Interviewer: The target is a SnoaL-like domain-containing protein from Flavobacterium: MDDEDLRTKRVVETFLEQLGNKDPEKIASCFAENIDWYIFESPKFPWTGRRTKRSDVAVVFKTLFSYFVENKDKFLLDSFIIDGNEAAIFAQLGRRFKNSDKDFLMYIAIHFKVENGKISKFYLYEQTPILEKAYE

The starting binder is a nanobody, numbered sequentially rather than by an antibody scheme: QVQLQESGGGLVQPGGSLRLSCAASGSSIGIYDVGWYRQAPGKQREPVAISLFLGYKEYAEPVKGRFTISRDNAQNKVYLQMNSLKPEDTAVYYCWLENVIRGTESWGQGTQVTVSS

Where do they meet?

Designer: The binder's CDR1 and CDR3 lie against the target helix carrying Glu13, Leu16 and Glu17. Its CDR2 reaches the target's Leu19, Gly20 and the loop and strand from Asn71 to Phe75. All structures and binding outcomes here are computational estimates, not measurements.

Interviewer: The first step is p.Gly55Val in the binder's CDR2, where glycine grazes the target's Asn71, Lys72 and Asp73. What happens?

Designer: It ranks far worse, with no reliable binding pose. A branched side chain may crowd the target loop or strain a backbone shape that suits glycine.

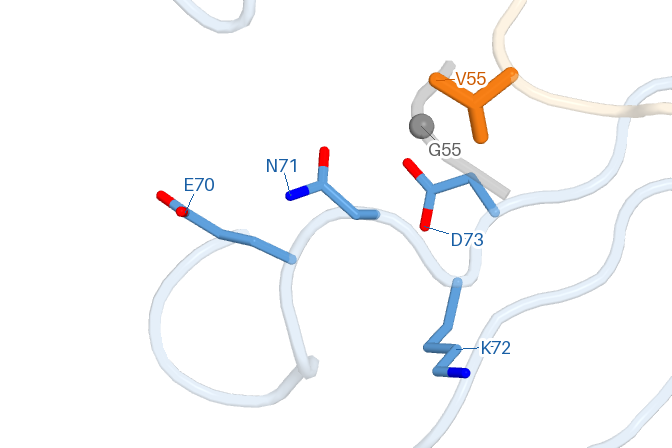
The binder's p.Gly55Val near target residues Glu70 to Asp73, with the old side chain gray, the new one orange and the target's residues blue. Here and below, any dashes link polar atoms that lie close in one sampled model; some don't hold up in repeat predictions, and the text doesn't count them.

Interviewer: And p.Leu54Ile? This CDR2 leucine rests on the target's Leu19, Asp73 and Phe75, and its backbone hydrogen-bonds to Lys22.

Designer: The ranking is essentially unchanged, so leucine stays. Isoleucine keeps those contacts and adds target Lys74, while binder Ile101 loses target Leu16. A similarly sized hydrophobic residue seems to serve.

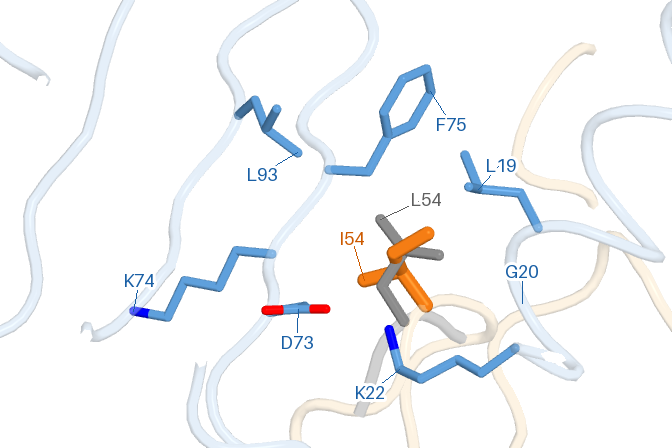
p.Leu54Ile near target Leu19, Lys22, Asp73, Lys74 and Phe75.

Interviewer: Binder Tyr56 lies against the target's Lys72 and Lys74, pairing backbone to backbone with Asp73. What about p.Tyr56Asp?

Designer: It is predicted to destabilize the complex greatly, leaving the pose uncertain. Despite the nearby lysines, aspartate probably misses the ring's packing and may repel target Asp73.

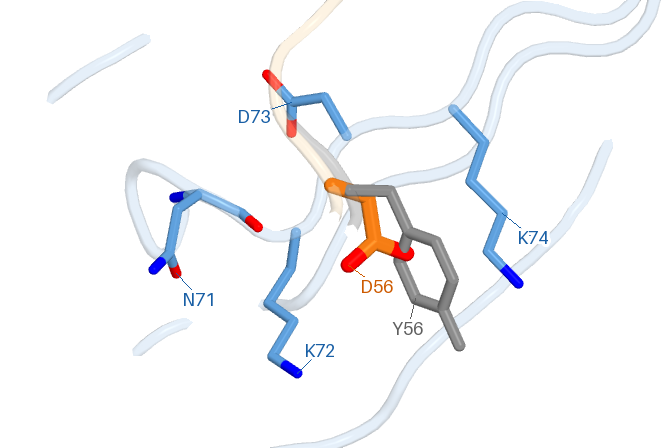
p.Tyr56Asp beside target residues Asn71 to Lys74.

Interviewer: In CDR3, p.Ile101His replaces a residue touching the target's Leu16 and Phe80.

Designer: That ranks far worse, and no convincing pose emerges. A polar ring likely suits this hydrophobic patch poorly.

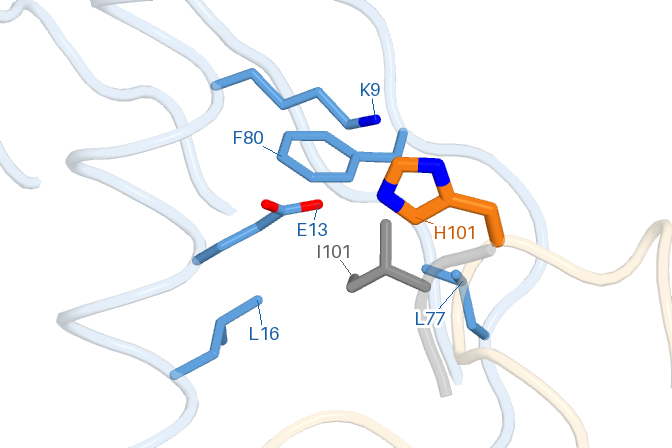
p.Ile101His near target Glu13, Leu16, Leu77 and Phe80.

Interviewer: p.Lys57Glu reverses a CDR2 charge that only brushes target Asn71. Does it matter?

Designer: It ranks about the same and is not kept. Glutamate brushes Asn71 too, suggesting that the sign of the charge matters little.

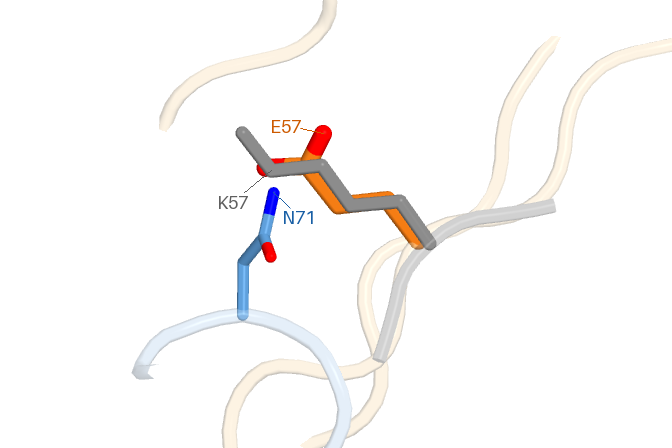
p.Lys57Glu beside target Asn71.

Interviewer: Next is p.Ser28Gly/p.Gly103Arg. In CDR1, Ser28 hydrogen-bonds to target Glu17; in CDR3, Gly103 has no consistent partner.

Designer: The pair is predicted to stabilize the complex and becomes the working design. Gly28 hardly reaches Glu17, but Arg103 hydrogen-bonds to the backbone of target Leu77. That bond may outweigh the lost one, though neither mutation can be credited alone.

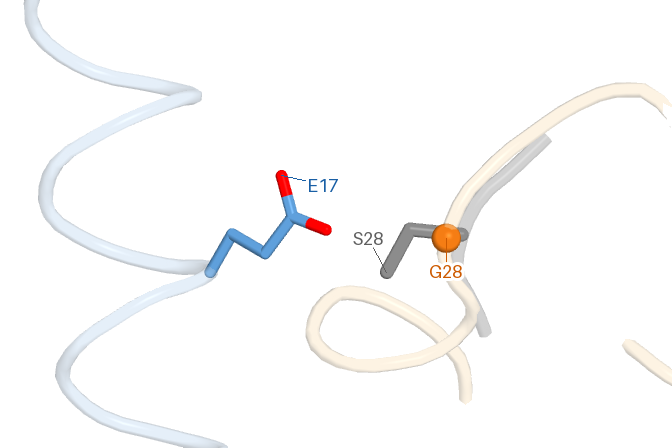
p.Ser28Gly beside target Glu17.

Interviewer: How about p.Leu54Ile/p.Gly55Leu, changing the leucine on target Leu19 and Phe75 and the glycine by the target loop?

Designer: Together they rank far worse, without a trustworthy pose. Isoleucine alone was neutral earlier, so suspicion falls on the bulk at position 55.

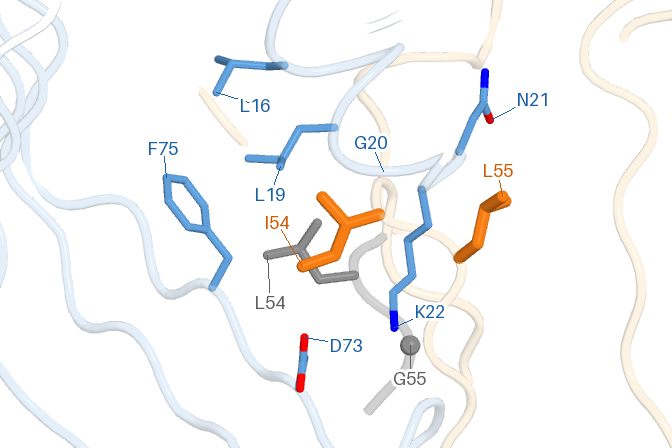
p.Leu54Ile/p.Gly55Leu near target Leu19, Lys22, Asp73 and Phe75.

Interviewer: p.Leu54Trp puts a large ring where that leucine meets target Leu19, Asp73 and Phe75.

Designer: The prediction is strong destabilization, with the binder's placement unresolved. Tryptophan is probably too big for a space that accepts leucine or isoleucine.

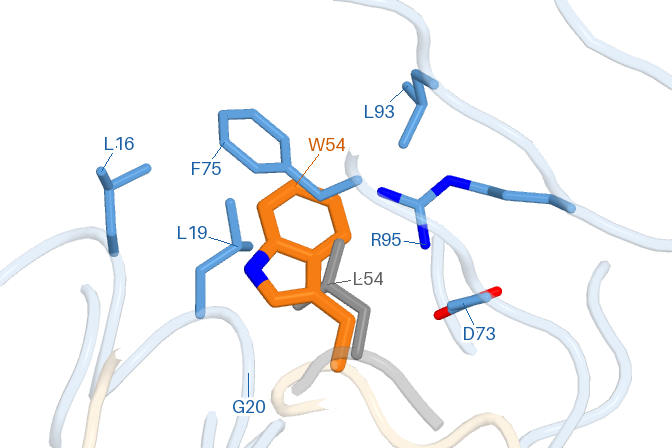
p.Leu54Trp near target Leu19, Asp73, Phe75 and Leu93.

Interviewer: What of p.Tyr56Ile/p.Ile101Tyr? Tyr56 contacts the target's Lys72 to Lys74, and Ile101 its hydrophobic patch at Phe80.

Designer: This ranks far worse and yields no dependable pose. Both packing sites change at once, so either could be responsible.

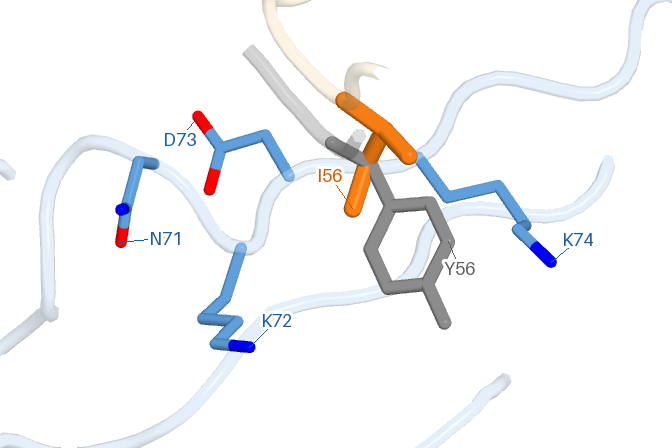
p.Tyr56Ile beside target residues Asn71 to Lys74.

Interviewer: Then comes p.Gly28Asp/p.Leu52Asn. Gly28 skims target Glu17, while Leu52 in CDR2 leans on target Lys74.

Designer: They are predicted to destabilize the complex severely, and the pose is unclear. Aspartate may repel Glu17, or asparagine may pack poorly along the lysine's hydrocarbon stem; this step cannot separate the two.

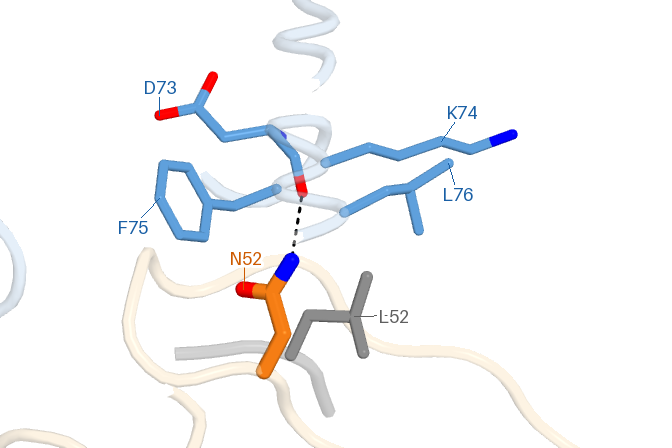
p.Leu52Asn near target residues Asp73 to Leu76.

Interviewer: Gly30 in CDR1 lightly touches the target's Leu16, Glu17, Gly20 and Asn21. What does p.Gly30Tyr do?

Designer: It ranks worse, although tyrosine settles against Glu17 and Asn21. The contacts don't explain the loss; perhaps glycine lets the loop sit closer to the helix.

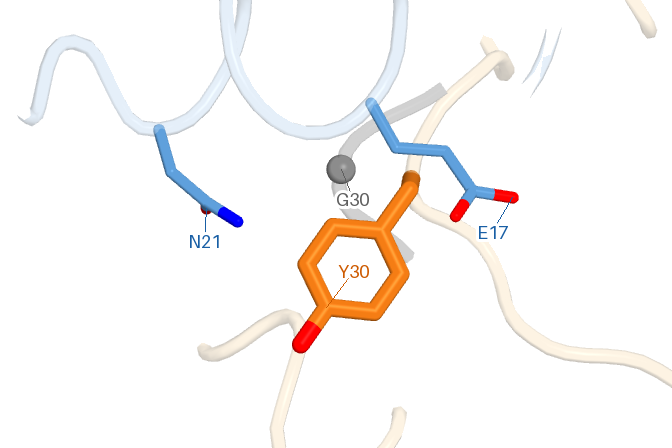
p.Gly30Tyr beside target Glu17 and Asn21.

Interviewer: And p.Gly55Ala/p.Lys57Val, at two binder positions that just graze the target loop around Asn71?

Designer: The pair ranks far worse. Ala55 lightly touches target Lys22 and Glu70 through Asp73, and Val57 still grazes Asn71. Earlier losses at position 55 suggest that even a methyl group is unwelcome, but valine may contribute.

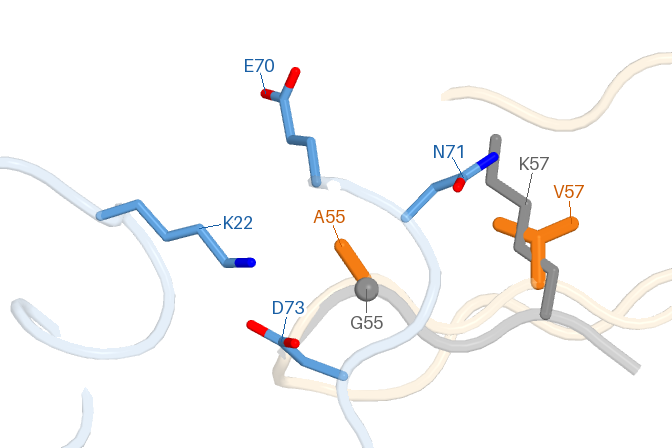
p.Gly55Ala/p.Lys57Val near target Lys22, Glu70, Asn71 and Asp73.

Interviewer: p.Tyr56Ser removes the ring lying along target Lys72 and Lys74.

Designer: It is predicted to destabilize the complex, though less than aspartate. Serine contacts target Lys72 to Lys74 and keeps the backbone bond to Asp73, while binder Glu58 gains a salt bridge to Lys74. Apparently these cannot replace the ring's broad surface.

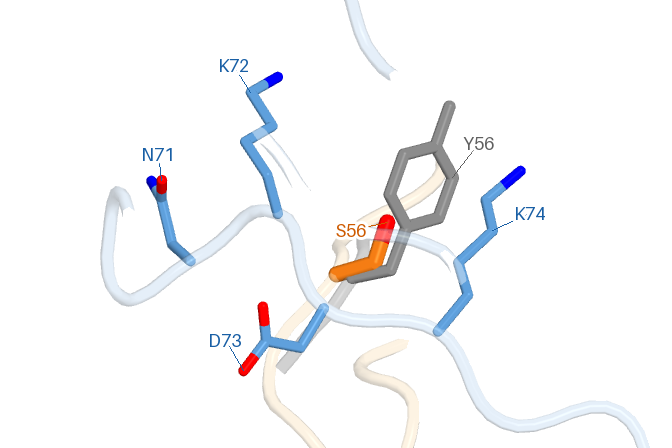
p.Tyr56Ser beside target residues Asn71 to Lys74.

Interviewer: What about p.Lys57Leu, again at the lysine brushing target Asn71?

Designer: It ranks better and joins the working design. Leucine also only brushes Asn71, so the contacts offer no explanation. It might support CDR2's shape.

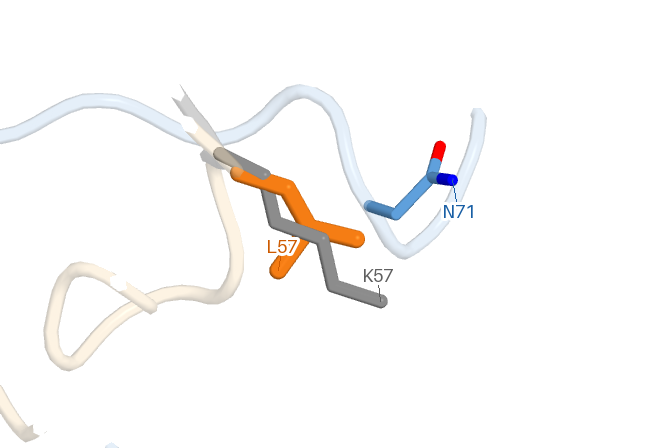
p.Lys57Leu beside target Asn71.

Interviewer: p.Leu54Glu brings a charge to the leucine's place against target Leu19, Asp73 and Phe75.

Designer: That ranks far worse, with no credible pose. Burying a carboxylate among hydrophobic residues, next to another acid, is probably costly.

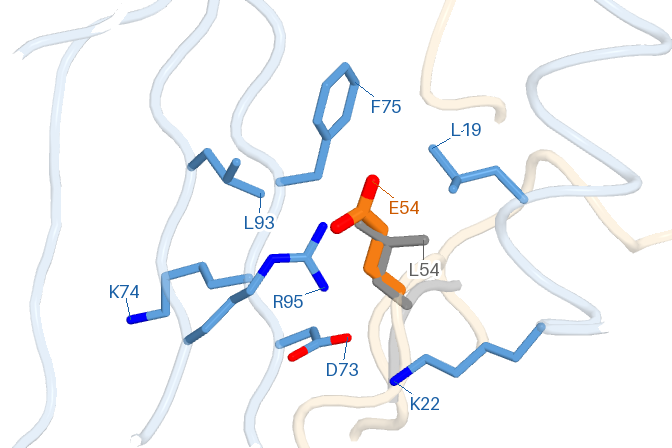
p.Leu54Glu near target Leu19, Asp73, Phe75 and Leu93.

Interviewer: Its CDR2 neighbor Phe53 covers the target's Gly20 and Phe75. How does p.Phe53Gly fare?

Designer: Severe destabilization is predicted, and the binder finds no definite position. Losing the ring likely leaves a gap between the target's helix and strand.

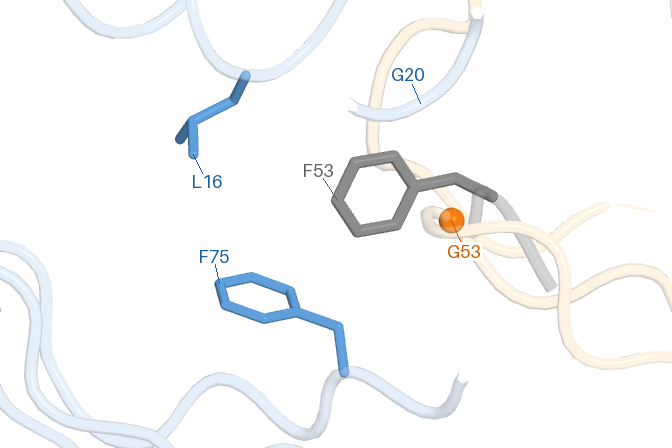
p.Phe53Gly near target Leu16, Gly20 and Phe75.

Interviewer: p.Ile31Ala trims a CDR1 side chain resting on the target's Glu13, Leu16 and Glu17.

Designer: It is predicted to stabilize the complex and is carried forward. Alanine still meets Leu16 and Glu17, and the backbones of binder Gly30 and Ala31 now hydrogen-bond to Glu17. Binder Phe53 regains contact with target Leu16, Arg103 rests on target Leu77, and Arg102 no longer crowds the like-charged target Lys9. The smaller residue may let the loops settle closer.

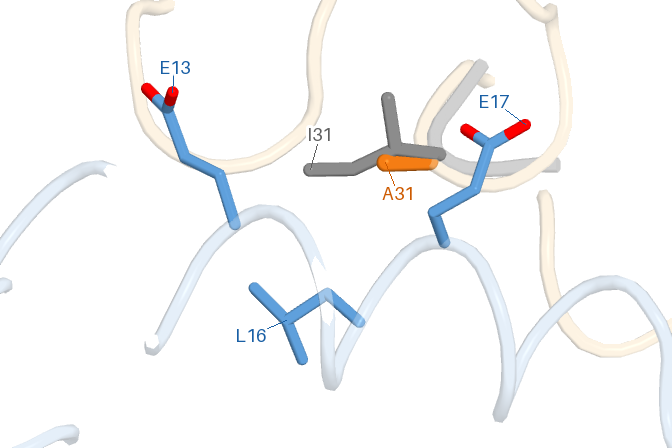
p.Ile31Ala beside target Glu13, Leu16 and Glu17.

Interviewer: And p.Asn99His, where the CDR3 asparagine has no lasting target contact?

Designer: It ranks better and enters the working design. Histidine and binder Arg102 both now lie against target Glu13, although the backbone bonds from Gly30 and Ala31 to target Glu17 disappear. Better coverage of Glu13 plausibly outweighs them.

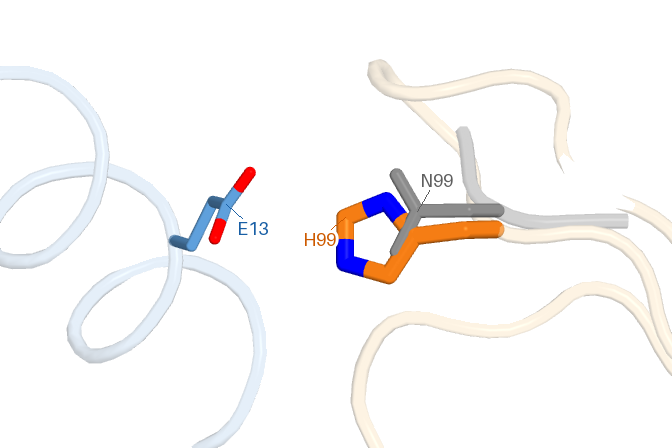
p.Asn99His beside target Glu13.

Interviewer: Which design comes out best overall?

Designer: The one carrying p.Ser28Gly/p.Ile31Ala/p.Lys57Leu/p.Asn99His/p.Gly103Arg: QVQLQESGGGLVQPGGSLRLSCAASGSGIGAYDVGWYRQAPGKQREPVAISLFLGYLEYAEPVKGRFTISRDNAQNKVYLQMNSLKPEDTAVYYCWLEHVIRRTESWGQGTQVTVSS

It ranks far better than the start, with a confidently predicted interface.

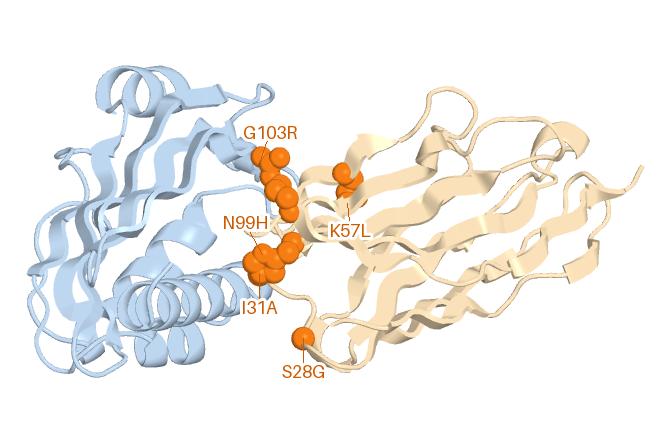
The whole final complex, with the target pale blue, the binder pale orange and side chains that differ from the start as orange spheres.

Interviewer: So what does this target want from a binder?

Designer: The predictions favor hydrophobic packing on the target's Leu16, Leu19, Phe75 and Phe80. In the binder, that means a ring at 53, leucine or isoleucine at 54, and isoleucine at 101. They also favor tyrosine at 56 along target Lys72 and Lys74, glycine at 30 and 55, a small residue at 31 and leucine at 57.

Around that core, the final model has binder Leu52 against target Lys74, and framework Asn73 hydrogen-bonding to target Gly20 and Asn21. The binder's His99 and Arg102 meet target Glu13, the arginine through a salt bridge.

The predictions argue against added bulk at binder positions 30 and 55, an oversized or acidic residue at 54, histidine at 101, and removing the ring at 53 or 56.